# Shaping a nanobody against YbaB

Our target was the conserved DNA-binding protein YbaB from Amycolatopsis, or possibly one domain of it: MDGQLRYRELTSALREIRDALTEVRGIADSPDGLIRATTDGHGRLLELELDPRIYRSSDSQALTTAIADTVHAAAEAAEAEIARIGGKLLTPSTGC

Our starting binder was a nanobody of 126 residues: QVQLQESGGGLVMTGGSLRLSCAVSGRISDDYSAAWFRQAPGKEREFVSGMTGDGRITYSADSVKDRFTISRDKTKNTVYLQMNSLKPEDTAVYYCAAAQRPGYVVRLGPELYDYWGQGTQVTVSS

In silico complex, binder last:
Amino acid sequence: MDGQLRYRELTSALREIRDALTEVRGIADSPDGLIRATTDGHGRLLELELDPRIYRSSDSQALTTAIADTVHAAAEAAEAEIARIGGKLLTPSTGC
Amino acid sequence: QVQLQESGGGLVMTGGSLRLSCAVSGRISDDYSAAWFRQAPGKEREFVSGMTGDGRITYSADSVKDRFTISRDKTKNTVYLQMNSLKPEDTAVYYCAAAQRPGYVVRLGPELYDYWGQGTQVTVSS
Repeated sequence: MDGQLRYRELTSALREIRDALTEVRGIADSPDGLIRATTDGHGRLLELELDPRIYRSSDSQALTTAIADTVHAAAEAAEAEIARIGGKLLTPSTGC
Repeated sequence: QVQLQESGGGLVMTGGSLRLSCAVSGRISDDYSAAWFRQAPGKEREFVSGMTGDGRITYSADSVKDRFTISRDKTKNTVYLQMNSLKPEDTAVYYCAAAQRPGYVVRLGPELYDYWGQGTQVTVSS
């Protein structure tokens, strides 16, 4: 492989990872649909949406657990996409 | 080969509604993720609204969050953008994009999408 071509391929792939860290949103809903969490590619929590119906329950521990589980699921989804992009650097697809 | 074809654009008054359609054809898995982007004259292409590969979760840019809804009809293999309460600043060419990837994320970057439509013009007059 031409060294100049290889350098351009590597530079493009690194830019793709960099862009994905800020341009990917991992998003998850709780099973009842009352909680939604959104993270970026770094796993940082960007948004947390709570449906007003969550206040019908007085079980704060269950609510806290449901929120934490939802945030974790969003971060895992974003992490999976970053891992997919990293896999492209190691084993480029031929299409199909 | 995968082809995306947008339709439904046009001229509409401020406060009006439009529904854009994106027909998806060719060899693409049923779990592709999809998004709409738009580009106004002199501006960069920007993310509008997107959905995960399973179609269950959507995410929209803050500027359109309460007004635009992305959806998908698997039977017709068509992706929609319902645009309500349109404003002059929504005037742009709207592009449909798809990625051959099941992931449970919404992709905001145009470079993260594999297939693109030709675009459809939406013009919102005062």

Let's begin with the site, numbering each chain sequentially rather than by an antibody scheme. The target's strands offered V24 through I27, D29, R36, T38 and E47, and its helices added E23, A77, A78, E81, R84 and I85. The binder's CDR2 loop lay against the strands, while CDR3 paired its backbone with target E23 and R25 and reached across to the helical surface.

Every structure and binding effect here was computed rather than measured. Each design was built on, and compared with, the best one so far, the current lead.

## 1. A99R

Given A99R, the design was expected to fall short of the starting nanobody in binding YbaB. This CDR3 alanine had no stable contact with the target, and the arginine version could not be placed reliably, so contacts offered no explanation. We kept alanine.

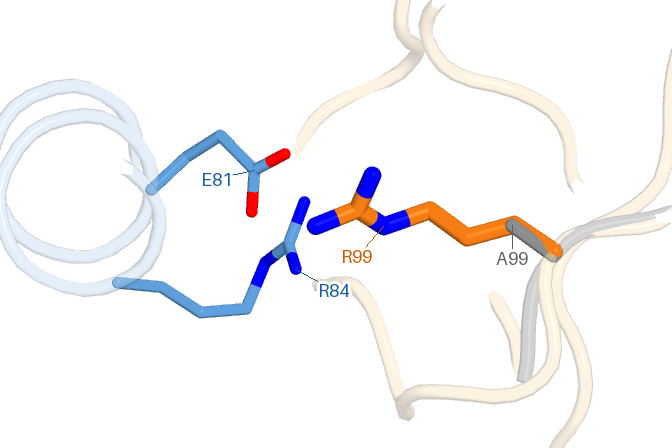
A99R laid onto the earlier pose, with the old side chain gray, the new one orange, and target E81 and R84 blue. These views use one predicted model apiece and draw its polar contacts as dashes; the text goes by what most predictions agree on, which may be fewer bonds.

## 2. R107V

Incorporating R107V was predicted to boost affinity. The CDR3 arginine had formed a salt bridge with target E81, but also sat near the positive R84. Valine only grazed target E23, V24 and E81, and binder R101 stopped resting against R84. Perhaps relieving the repulsion outweighed losing the bridge. This became the current lead.

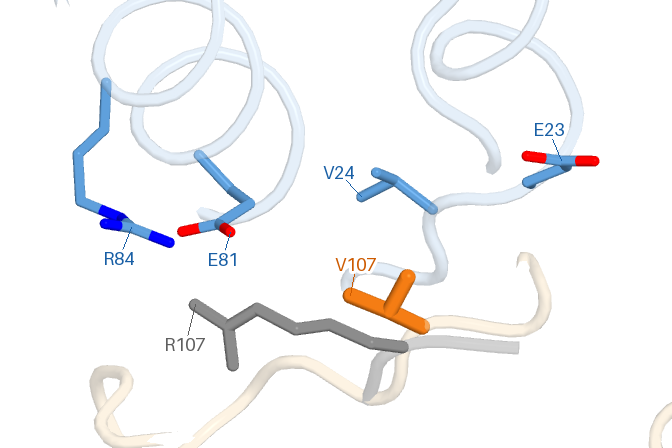
R107V with target E23, V24, E81 and R84.

## 3. A99R

If A99R was added to this new lead, the prediction was for far worse binding. Once more, the alanine had no lasting contact and the mutant's placement was uncertain, leaving the cause open. The mutation was dropped.

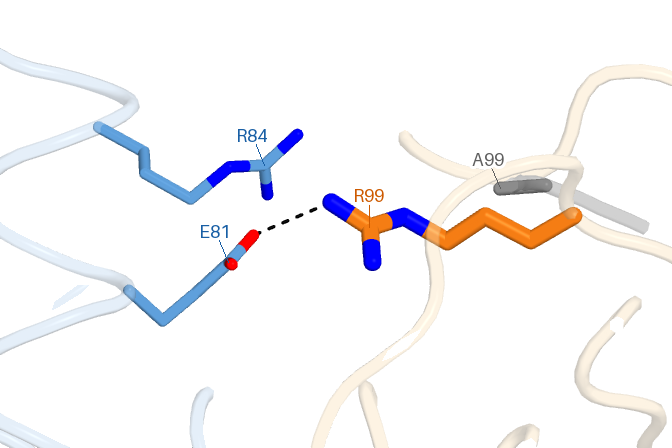
A99R with target E81 and R84.

## 4. Y104R

It seemed that Y104R, placed in the current lead, was favorable to predicted binding. Tyrosine and arginine made the same backbone hydrogen bond from CDR3 to target I27, while binder L112 gained contact with target E16. The local contacts did not explain the gain, though a positive charge may have suited the site's acidic residues. We carried R107V+Y104R forward.

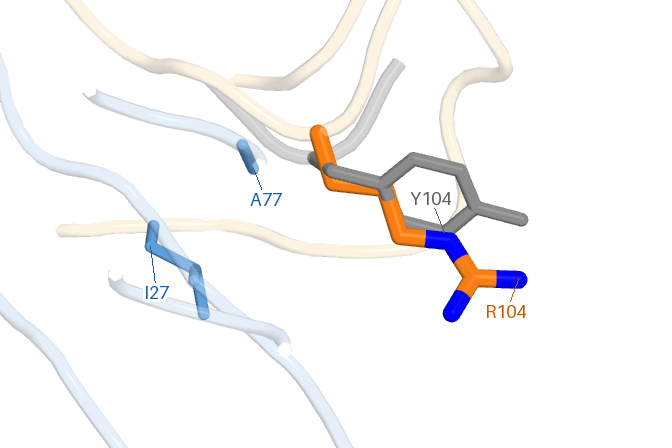
Y104R with target I27 and A77.

## 5. A99R

The change was A99R, and the modelled hold on the target was looser. Where alanine had no steady partner, arginine now formed a salt bridge with target E81, but also approached R84. Binder L112 lost its contact with target E16. Those costs may have outweighed the bridge, and the lead stood.

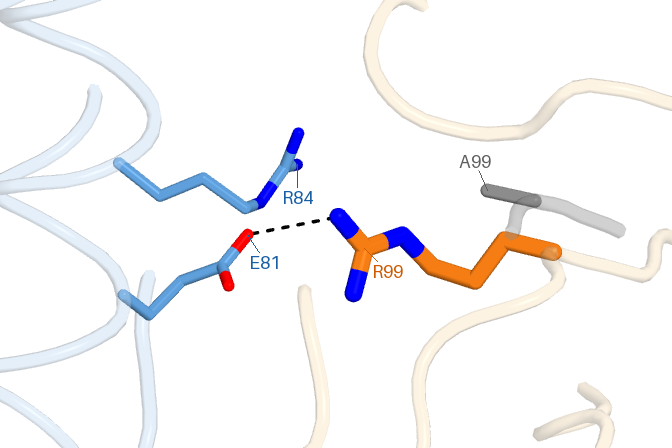
A99R alongside target E81 and R84.

## 6. G109S

When G109S was introduced, computed binding was left essentially unchanged. The CDR3 glycine had brushed target E23, and serine settled against it. Binder E111 no longer sat near the like charge of E23, but binder L112 lost contact with target A20. With no net benefit, we kept glycine.

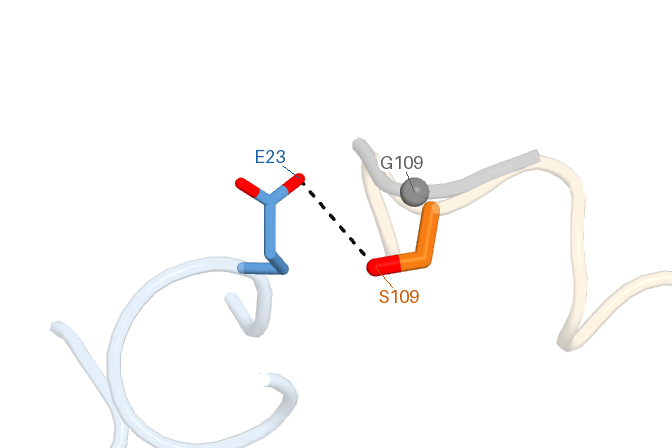
G109S with target E23.

## 7. I57G

Given I57G, the design was expected to surpass the current lead. The CDR2 isoleucine had leaned on target I27, whereas glycine only skimmed I27 and R36. Binder Y59 and V106 also came off I27, and binder L112 off target A20.

But look at what arrived. Binder R56 gained a backbone hydrogen bond to target R36, binder Y59 met target E47, and binder R104 formed a salt bridge with target D29. A small, flexible glycine plausibly let the loops settle differently. The lead became R107V+Y104R+I57G.

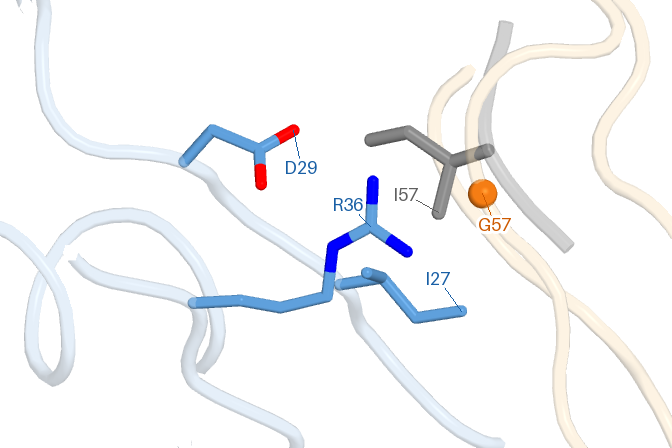
I57G with target I27, D29 and R36.

## 8. A99R

Incorporating A99R here was predicted to reduce affinity. Unlike the unengaged alanine, arginine bridged to target E81, and binder R101 gained contact with target R84. No close repulsion from R99 appeared this time, so that could not be the general explanation. A bulky residue at the base of CDR3 may have disturbed the loop. Alanine stayed.

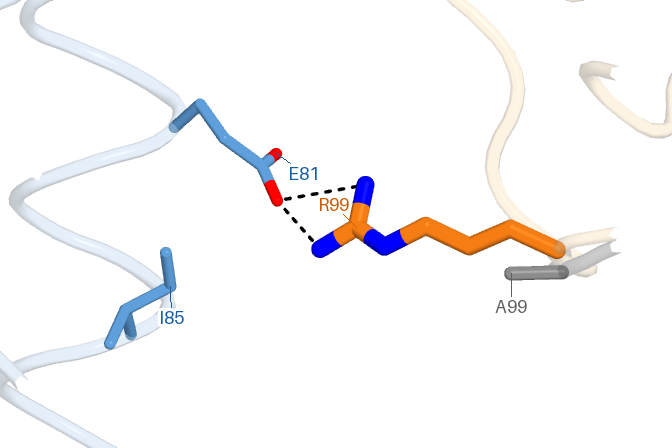
A99R with target E81 and I85.

## 9. R101G

If R101G was made, the nanobody was expected to bind far worse. In the current lead, this CDR3 arginine lay against target E81 and formed a salt bridge with it, despite nearby R84. Glycine lost all of this and may also have loosened the loop. A new bridge from binder D114 to target K88 apparently could not compensate, so we kept arginine.

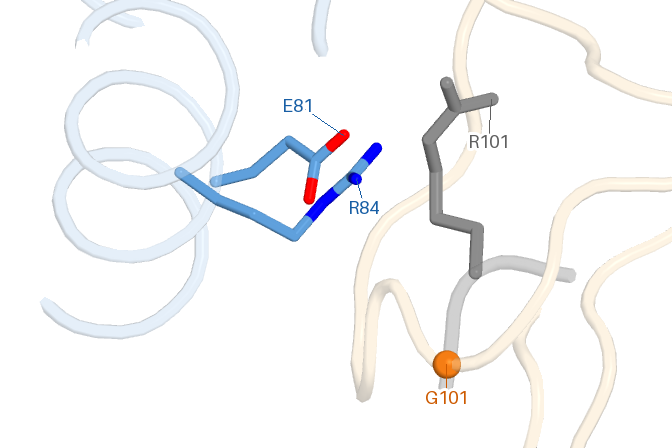
R101G with target E81 and R84.

## 10. G109S

Placed in this lead, G109S seemed inconsequential for predicted binding. Serine turned glycine's glancing contact with target E23 into a hydrogen bond, and binder P102 met target R84. Such a bond may gain little when it merely replaces bonds to water. The lead was unchanged.

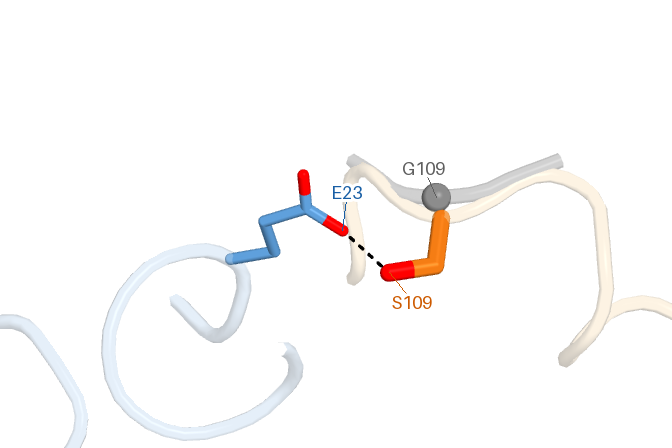
G109S alongside target E23.

## 11. Q100D

The change was Q100D, and the computed hold was neither tighter nor looser. You might have anticipated a salt bridge from this CDR3 position to target R84, but aspartate, like glutamine, hardly reached it. Binder P102 gained contact with R84 to no evident effect. We kept glutamine.

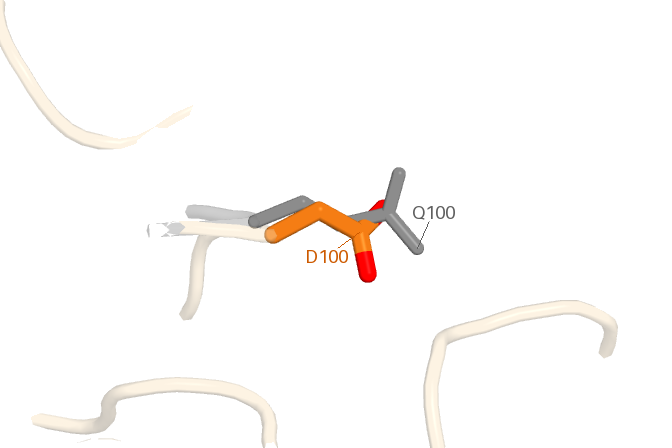
Q100D, with no target residue close enough to draw.

## 12. V105I

When V105I was introduced, predicted binding was weakened. Both side chains nestled against target V24, A77 and E81, so the partners alone did not explain it. Isoleucine is one carbon larger, which suggested that this CDR3 position had little room to spare. Valine stayed.

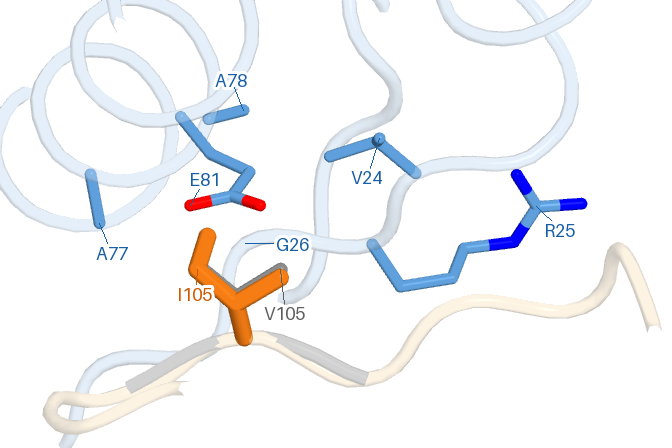
V105I with target V24, R25, G26, A77, A78 and E81.

## 13. Y59D

Given Y59D, the design was expected to bind less well than the current lead. The CDR2 tyrosine had hydrogen-bonded to target R25 and lain across R25, T38 and E47. Aspartate made a salt bridge with R25 but faced the negative E47, while binder P102 met target R84. Lost ring packing and added repulsion probably cost more than the bridge returned. We kept tyrosine.

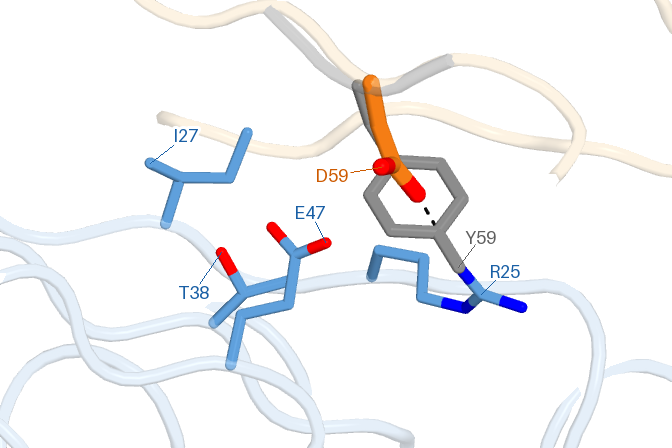
Y59D with target R25, I27, T38 and E47.

## 14. V105L

Incorporating V105L was predicted to reduce affinity sharply. Valine had fitted against target V24, A77 and E81, but the leucine design gave no trustworthy arrangement to inspect. Together with the isoleucine result, this suggested a space intolerant of larger side chains. The lead stood.

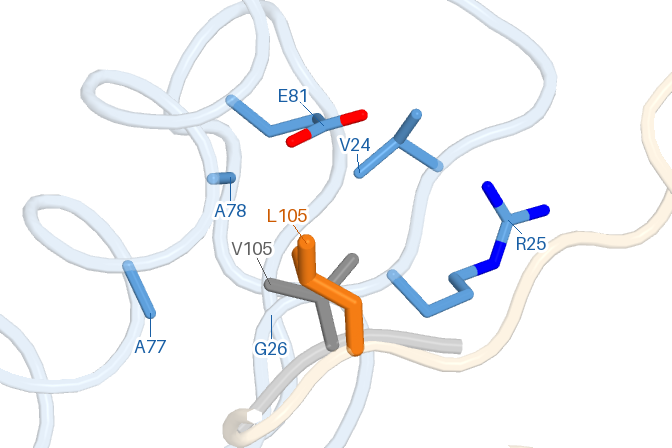
V105L with target V24, R25, G26, A77, A78 and E81.

## 15. T58K

If T58K was made, the nanobody was expected to bind about equally well. Threonine and lysine both made only faint contact from CDR2 to target I27 and R36, so this side chain probably contributed little. Binder P102 again met target R84. We kept threonine.

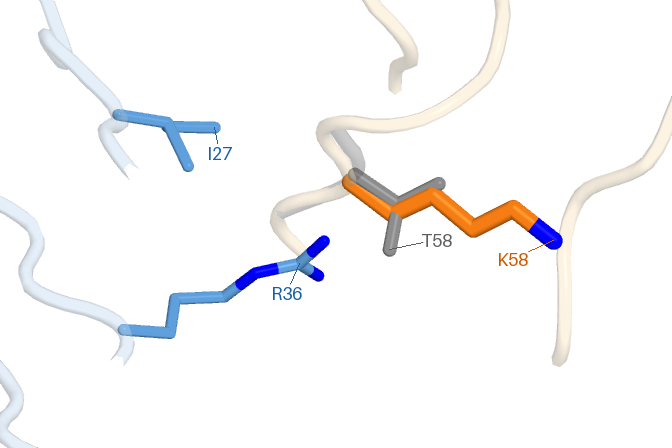
T58K with target I27 and R36.

## 16. R104Y

It seemed that R104Y, restoring the original tyrosine, was strongly unfavorable to predicted binding. The backbone hydrogen bond to target I27 survived, but the salt bridge to D29 vanished, and binder R101 lost its packing against target E81. This supported a role for the arginine side chain itself, and we retained it.

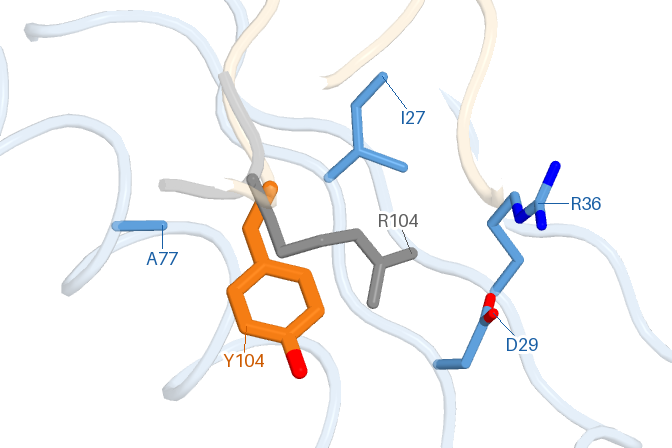
R104Y with target I27, D29, R36 and A77.

## What this target wanted

The best design was I57G+Y104R+R107V, predicted to bind far better than the start, with a confidently modelled interface.

Its sequence was: QVQLQESGGGLVMTGGSLRLSCAVSGRISDDYSAAWFRQAPGKEREFVSGMTGDGRGTYSADSVKDRFTISRDKTKNTVYLQMNSLKPEDTAVYYCAAAQRPGRVVVLGPELYDYWGQGTQVTVSS

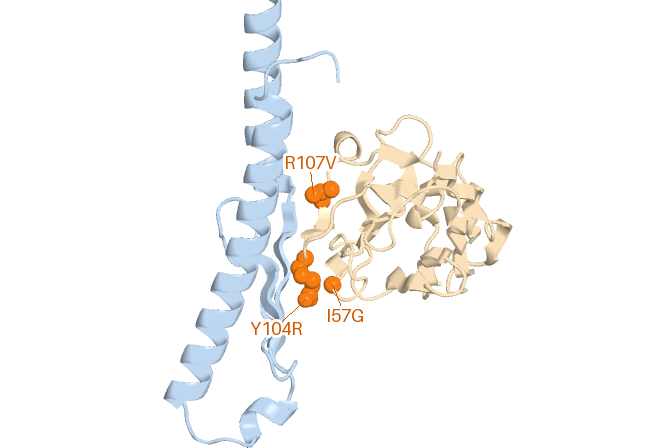
The final complex, with the target pale blue, the binder pale orange, and side chains that differ from the start as orange spheres.

So what should you take away? The predictions favored a CDR3 whose backbone at 104, 106 and 108 paired with target I27, R25 and E23. Around that spine they favored arginine at 101 for target E81, arginine at 104 for target D29, a snug valine at 105 against target V24 and A77, and neutral valine over arginine at 107. In CDR2 they preferred glycine at 57 and tyrosine at 59, spread over target R25, T38 and E47. Binder R56 and K65 added links to target R36 and E47, though neither was varied.

The predictions argued against arginine at binder position 99, glycine at 101, tyrosine at 104, larger side chains at 105 and aspartate at 59. The mutations tried at 58, 100 and 109 made little difference. Above all, a new salt bridge did not guarantee better predicted binding: its worth seemed to depend on neighboring charges, available room and the packing given up to make it.